Strand pairing beside an acidic, aromatic patch on a C-type lectin domain

The site studied here sets a mixed chemical problem. One side of it is a helix that carries several acidic residues and ends near an exposed phenylalanine. Beside the helix runs a strand whose backbone can pair with a strand from a partner, and whose side chains alternate between charged and nonpolar character. Tyrosine-rich loops close off the far end. A binder therefore has to satisfy negative charge, cover greasy and aromatic surface, and hydrogen-bond to an exposed strand, all within one small footprint.

The target is a C-type lectin domain-containing protein from Strongyloidea, a group of parasitic nematodes, and the sequence shown may be one domain of it. The binder is a minibinder of 76 residues. Every structure and every binding outcome described below was computed, not measured, so whether any of these designs really binds is unknown.

Target sequence: MFAADSMDEWNEVMSFTPLYFWAWTGIVQEEATDAPYVKGGQLDASKVNWLVKTSSSLANGWSVASKCAAYYNMDLIASNYVYFYPCSYQYYSICEKDLGRR

Starting binder: QNVLVAIVPVEIDGETLYAKVLVSRGKAYVIFNYNPDSPEGRRPPKRPMSDADVDKALRAVLEDPNASEEMKEEIR

The predicted pose of the binder on its target:
Amino acid sequence: MFAADSMDEWNEVMSFTPLYFWAWTGIVQEEATDAPYVKGGQLDASKVNWLVKTSSSLANGWSVASKCAAYYNMDLIASNYVYFYPCSYQYYSICEKDLGRR
Amino acid sequence: QNVLVAIVPVEIDGETLYAKVLVSRGKAYVIFNYNPDSPEGRRPPKRPMSDADVDKALRAVLEDPNASEEMKEEIR
């Protein structure tokens, strides 16, 4: 599963996702009082392009039924956004593999 | 950073899926799609893709004459 460590990695990989479809980001929020975070990654989730710019998770769709964040790619970075949806939705997933020494 | 992308057919569970592969940062990023040629039928896989599925996609890139040699060198 993709887990971004920087905004540079995030921007490159998110531009790669299918146009006009949602893709899971690896960002989650477990409880209403928590902050969103990248599960298994170092990226500060507050820096991504949330649909509602106030950065409130509740304003961006979080609920006990919608704890996973997905990215919608509209082929225009200023219009692309992240929002919370039910984790059971069948959106695209990004697989990641280290290509280190073989 | 090398930004290298290929789209390759992969046989998974008796079906042909299409893997979009990006090589960058010493990593491969892979997104699987059922049918890129049919927007109405385009959908994500119904099951999680495994390390074995990813390895199969990377091998398919190595065998693709349209994939760049730079991309293949990173995968090898």
């Amino acid at each position: 599963m993709f887990a971004a460590d920087s905004m540079d990695e995030w921007n490159e990989v998110m531009s790669f996702t299918p146009l006009y479809f949602w893709a899971w980001t690896g960002i989650v929020q477990e409880e209403a009082t928590d902050a969103p975070y990248v599960k298994g990654g170092q990226l500060d989730a507050s820096k991504v392009n949330w649909l509602v710019k106030t950065s409130s998770s509740l304003a961006n769709g979080w609920s006990v039924a919608s704890k996973c964040a997905a990215y919608y790619n509209m082929d225009l970075i200023a219009s692309n956004y992240v929002y919370f949806y039910p984790c059971s939705y069948q959106y695209y997933s990004i697989c990641e593999k280290d290509l280190g020494r073989r | 950073q090398n930004v290298l992308v290929a789209i390759v057919p992969v046989e998974i569970d008796g079906e042909t899926l299409y893997a979009k592969v990006l090589v960058s940062r010493g990593k491969a990023y892979v997104i699987f799609n059922y049918n890129p040629d049919s927007p109405e039928g385009r959908r994500p896989p119904k099951r999680p893709m495994s390390d074995a599925d990813v390895d199969k996609a990377l091998r398919a890139v190595l065998e693709d004459p349209n994939a760049s040699e730079e991309m293949k060198e990173e995968i090898r």

In the starting model, the binder's third strand (K27 to N33) lay along the target strand containing C95, E96 and K97. Backbone hydrogen bonds joined A28 to K97 and V30 to C95, while G26 made another to L99. K27 formed salt bridges with the target's D5, E9 and E96, and R25 formed one with E12. I31 covered F16, T17, P18, Y92 and I94. On the binder's first helix, D55 paired with K97. This design was the first incumbent, and each mutant below was compared with the incumbent of its moment.

The first mutant carried V to T at position 3, in a loop near the binder's N-terminus. Its predicted affinity was essentially unchanged, and the incumbent stayed. V3 had made only slight contact with the target's E12, and T3 made no lasting contact at all. V5 also lost its packing on F16. With so little touching the target at position 3, a more polar side chain there probably had little to disturb.

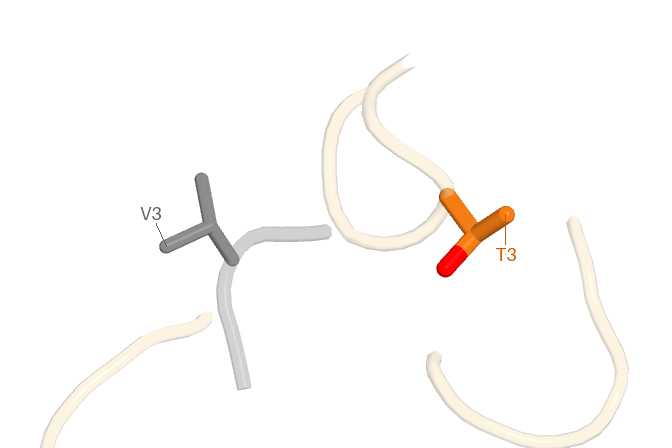
V3T, with the old side chain in gray and the new one in orange; no target residue, which would be blue, lies close enough to be drawn. Each close-up shows one of several predicted models, with close polar atoms joined by dashes; the text counts only contacts that most of the models share.

Next came F to I at position 32, on the third strand. The substitution was computed to be neutral, so F32 was kept. F32 had packed on the target's C95, whereas I32 only grazed Y92. M49 of the binder moved into contact with C95, while V5 lost F16 and K27 lost its packing on E96. The new contact from M49 may have made up for part of what the phenylalanine had supplied.

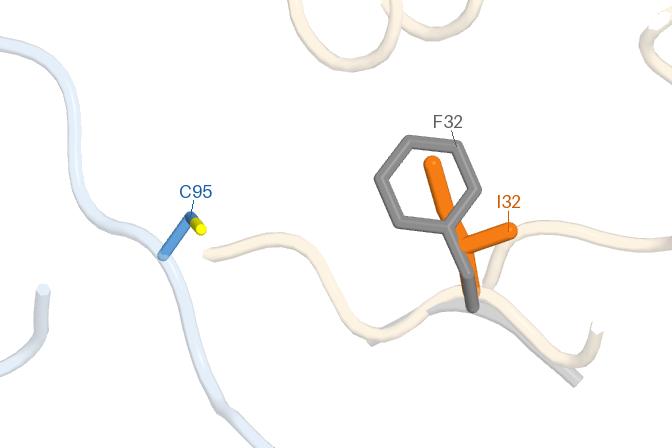
F32I, shown beside the target's C95.

At position 20, on the second strand, K was changed to W. The mutant was predicted to bind about as well as the incumbent, which was retained. The lysine side chain had hydrogen-bonded to the backbone of the target's F16 and packed on its ring. W20 kept the packing but lost the hydrogen bond, and Y34 of the binder gained contact with Y92. Aromatic contact with F16 plausibly offset the lost polar one.

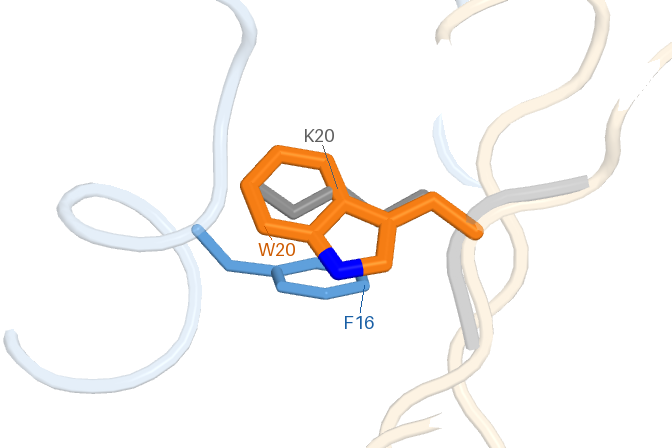
K20W, shown against the target's F16.

The following mutant replaced M with F at position 49, in a loop. Predicted affinity neither rose nor fell appreciably, and M49 remained. Both side chains touched the target's C95 only lightly. Exchanging one nonpolar side chain for another at the margin of the interface would be expected to matter little.

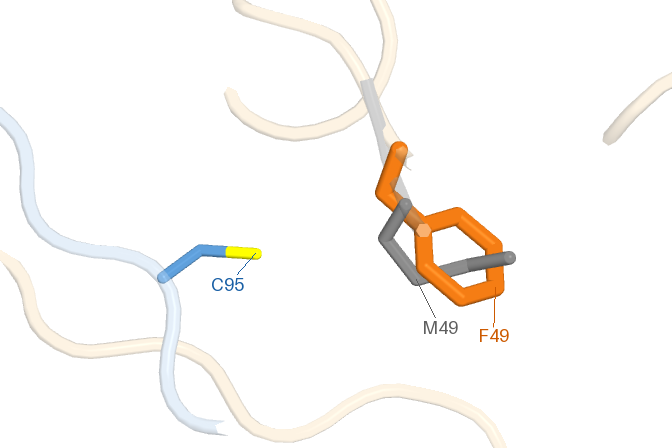
M49F, shown near the target's C95.

L to Y at position 22, on the second strand, was then tried. It came out level with the incumbent and was not carried forward. L22 had packed on the target's E12 and F16. Y22 held both contacts, added V13, and formed a hydrogen bond with E12. Elsewhere, R42 gained a hydrogen bond to the backbone of L19, while K20 lost its own to the backbone of F16. The contacts made by Y22 look richer, and they do not explain why no gain was predicted.

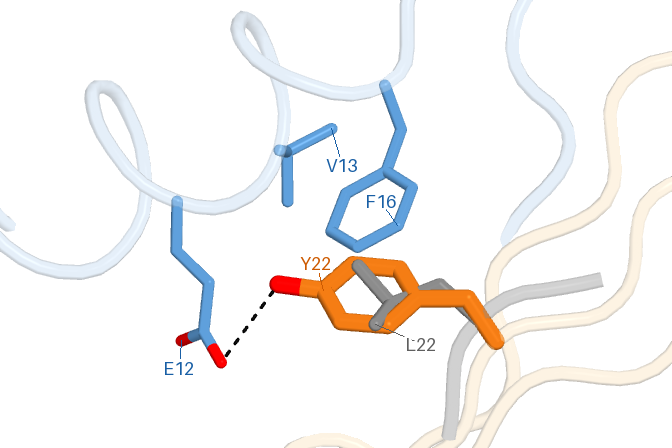
L22Y, shown with the target's E12, V13 and F16.

In the next mutant, V became I at position 30, in the middle of the third strand. This was a better predicted binder, and it became the new incumbent. The backbone hydrogen bond between position 30 and the target's C95 was present before and after. What changed was the side chain: V30 had not packed on C95, and I30 did. The likeliest reason for the gain is the extra nonpolar contact from a slightly larger side chain, added without disturbing the strand pairing.

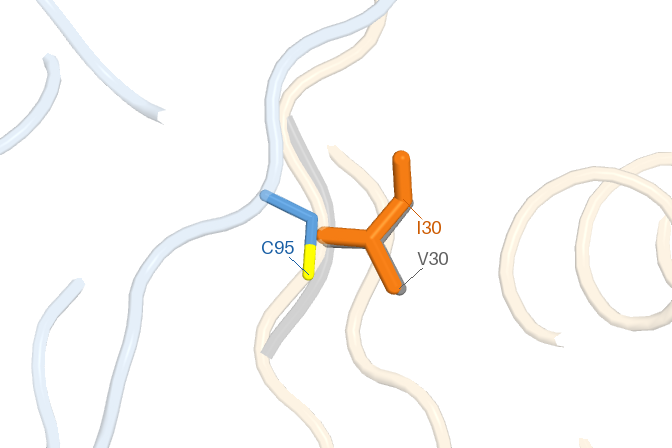
V30I, shown against the target's C95.

With I30 in place, K was changed to M at position 27, near the start of the third strand. Predicted affinity stayed about where it was, and K27 was kept. The lysine had formed salt bridges with the target's D5, E9 and E96 and packed on E96. M27 gave up all three charge pairs but packed on E96, K97 and D98. The broader packing may have compensated for the lost charge pairing.

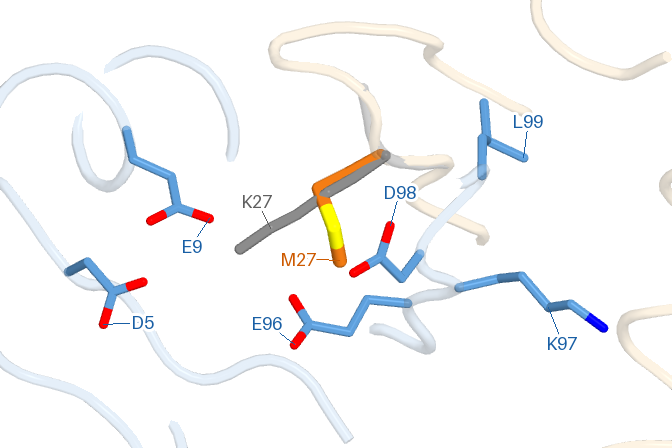
K27M, shown among the target's D5, E9, E96, K97, D98 and L99.

One residue along, the substitution was A to H at position 28. It was computed to be strongly unfavorable, and the incumbent stood. A28 had hydrogen-bonded through its backbone to the target's K97 and packed on L99, and H28 preserved both contacts. The losses lay elsewhere: L22 no longer packed on E12, V23 on L99, or V54 on K97. A larger, polar side chain probably fitted poorly here and disturbed its neighbors.

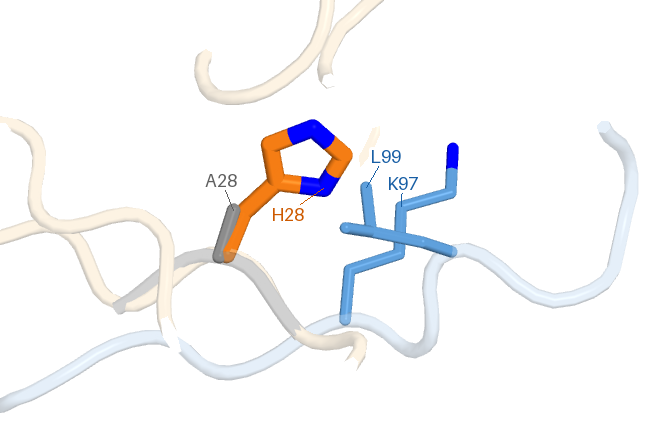
A28H, shown with the target's K97 and L99.

The same position was then taken the other way, from A to G. This mutant was predicted to be neither better nor poorer, and A28 stayed. G28 retained the backbone hydrogen bond to K97 but, lacking a side chain, lost the packing on L99. That small contact therefore seems to have contributed little by itself.

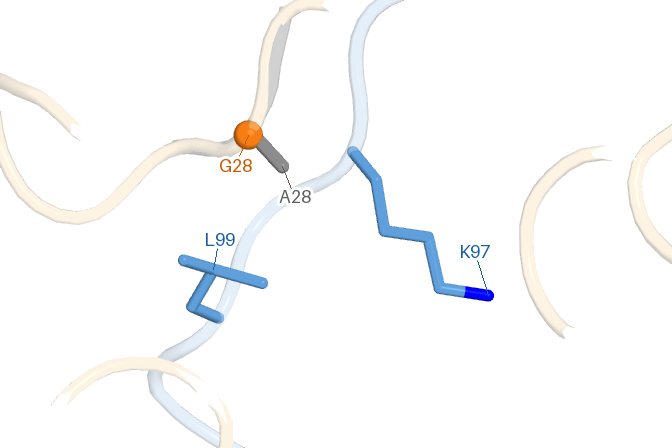
A28G, shown with the target's K97 and L99.

At position 31, on the same strand, I was replaced by Y. No real change in affinity was predicted, and the isoleucine was retained. Both residues packed on the same five target residues: F16, T17, P18, Y92 and I94. The backbone of R42 gained a hydrogen bond to Y92, while V5 lost F16 and F32 lost C95. This largely nonpolar and aromatic pocket appears able to accept either an aliphatic or an aromatic side chain.

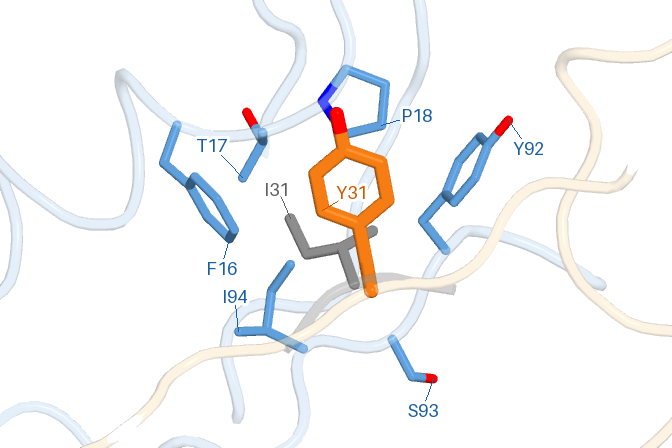
I31Y, shown in the surroundings of the target's F16, T17, P18, Y92, S93 and I94.

Position 28 was revisited with A to N. Predicted affinity fell steeply, and the alanine remained in the incumbent. N28 kept the backbone hydrogen bond to the target's K97 but not the packing on L99. V3 gained contacts with E12 and F16, and P44 with Q90, while L22 lost E12 and I31 lost F16. Since glycine had also lost L99 without penalty, the problem more probably lay in the size or polarity of the asparagine side chain.

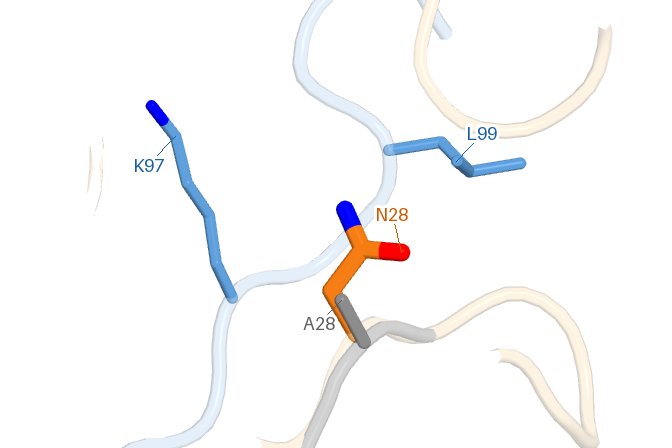
A28N, shown with the target's K97 and L99.

Attention then moved to the binder's second helix, near the C-terminus, where I was changed to Y at position 75. The result was a far poorer predicted binder, and I75 was kept. I75 had scarcely met the target's L99, whereas Y75 packed on it. At the same time V23 lost its own packing on L99 and V5 lost F16, although the backbone of R42 gained a hydrogen bond to Y92. The bulkier ring may have displaced V23 from L99.

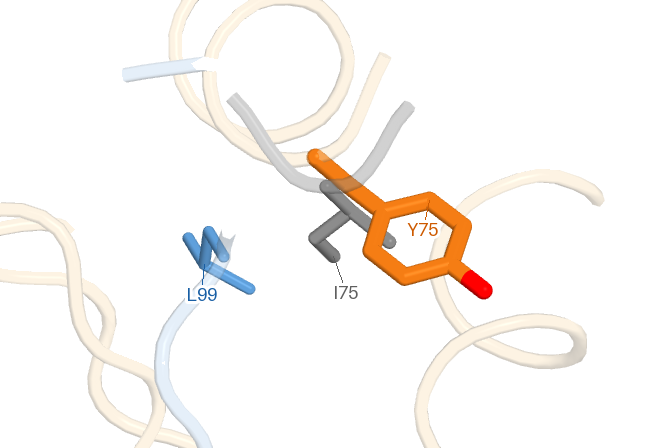
I75Y, shown against the target's L99.

A further mutant carried A to K at position 28. The substitution was computed to be highly unfavorable, leaving the incumbent in place. K28 still hydrogen-bonded through its backbone to the target's K97, but it no longer packed on L99. V3 picked up E12 and F16, Y29 picked up I94, and L22 lost E12. A long, charged side chain seems unsuited to this position, and placing positive charge near K97 may have added to the difficulty.

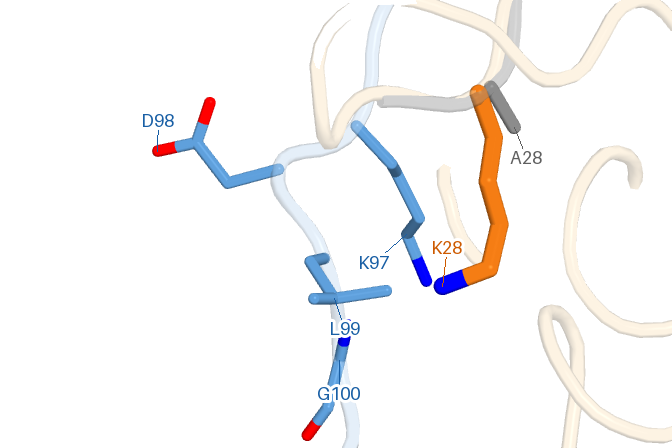
A28K, shown with the target's K97, D98, L99 and G100.

Position 20 was also tested again, this time with K to S. The mutant ranked level with the incumbent, and K20 was retained. S20 still packed on the target's F16 but lost the side-chain hydrogen bond to that residue's backbone. Far from this site, the backbone of R76 gained a hydrogen bond to R102. As tryptophan had also lost the bond to F16 without a predicted penalty, that bond appears dispensable.

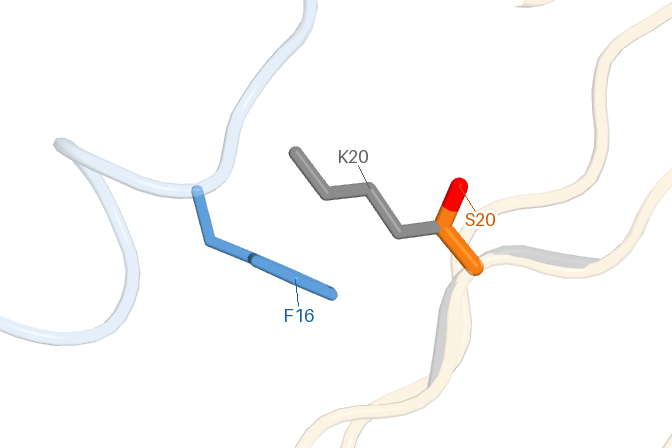
K20S, shown against the target's F16.

On the third strand, Y was next replaced by N at position 29. Predicted affinity was again about the same, and Y29 stayed. The tyrosine had packed on the target's F2, E9, V13 and E96 and hydrogen-bonded to E9. N29 packed only on V13 and I94, while V3 gained contact with E12. The contacts do not explain why so large a loss carried no predicted cost.

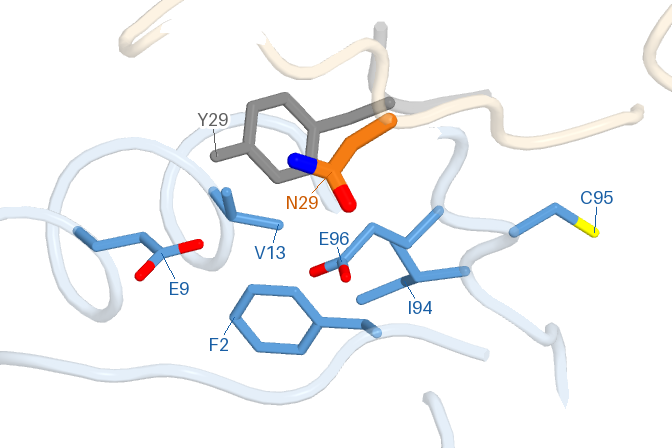
Y29N, shown among the target's F2, E9, V13, I94, C95 and E96.

Another mutant carried R to Q at position 42, in the loop after the third strand. Its predicted affinity rose, and Q42 joined I30 in the incumbent. Arginine and glutamine both packed on the target's F21, and no neighboring contact changed. The substitution removed a positive charge and shortened the side chain, but the contacts do not show which of these mattered, if either did.

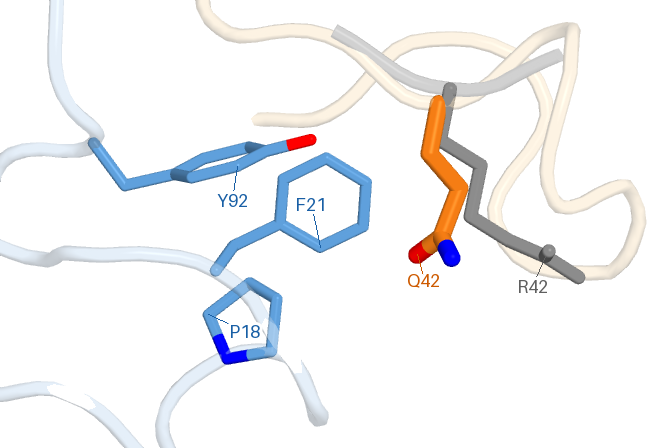
R42Q, shown with the target's P18, F21 and Y92.

The best design overall was thus the starting binder with two substitutions, V30I and R42Q. It was predicted to bind far better than the start, with a confidently modelled interface.

Final binder: QNVLVAIVPVEIDGETLYAKVLVSRGKAYIIFNYNPDSPEGQRPPKRPMSDADVDKALRAVLEDPNASEEMKEEIR

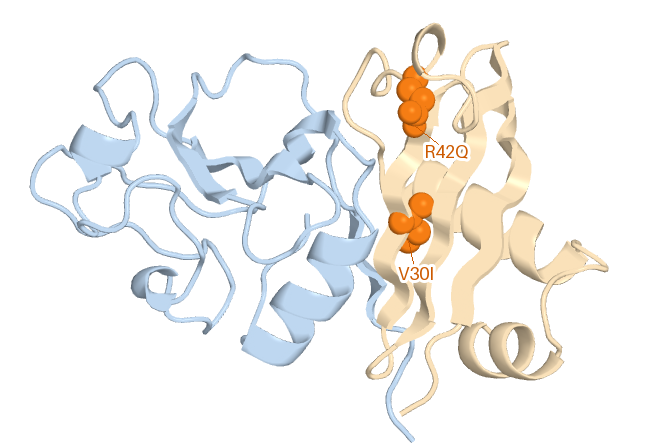
The whole final complex, with the target in pale blue, the binder in pale orange, and the side chains that differ from the start as orange spheres.

What this target wants, as far as the predictions go, is a strand that pairs closely with its own. The backbone hydrogen bonds from G26, A28 and I30 to L99, K97 and C95 formed the common framework, though they were not sufficient: all three of the strongly unfavorable mutants at position 28 kept the bond to K97. The predictions favor a very small residue there, alanine or glycine, and advise against histidine, asparagine and lysine. Those three were all both larger and more polar than alanine, so the two effects cannot be separated.

At position 30 the predictions favor isoleucine over valine, consistent with added nonpolar contact on C95. At position 42 they favor glutamine over arginine, for reasons the contacts leave open. At position 75 they favor isoleucine, and they warn against tyrosine even though it touched L99 more fully.

Other positions were more forgiving. Position 20 accepted lysine, tryptophan or serine, all of which packed on F16. Position 31 accepted isoleucine or tyrosine over F16, T17, P18, Y92 and I94. The single substitutions tried at positions 3, 22, 27, 29, 32 and 49 were also close to neutral, even where a salt bridge or hydrogen bond disappeared. Contacts made by R25 and S24 with the acidic helix, by N33 with Y92, and by D55 with K97 persisted in the final model. They look chemically sensible and are reasonable to keep, but none was tested by substitution. The broader lesson is that adding a contact did not reliably raise predicted affinity: what the predictions favored was a side chain that suited its place without disturbing its neighbors.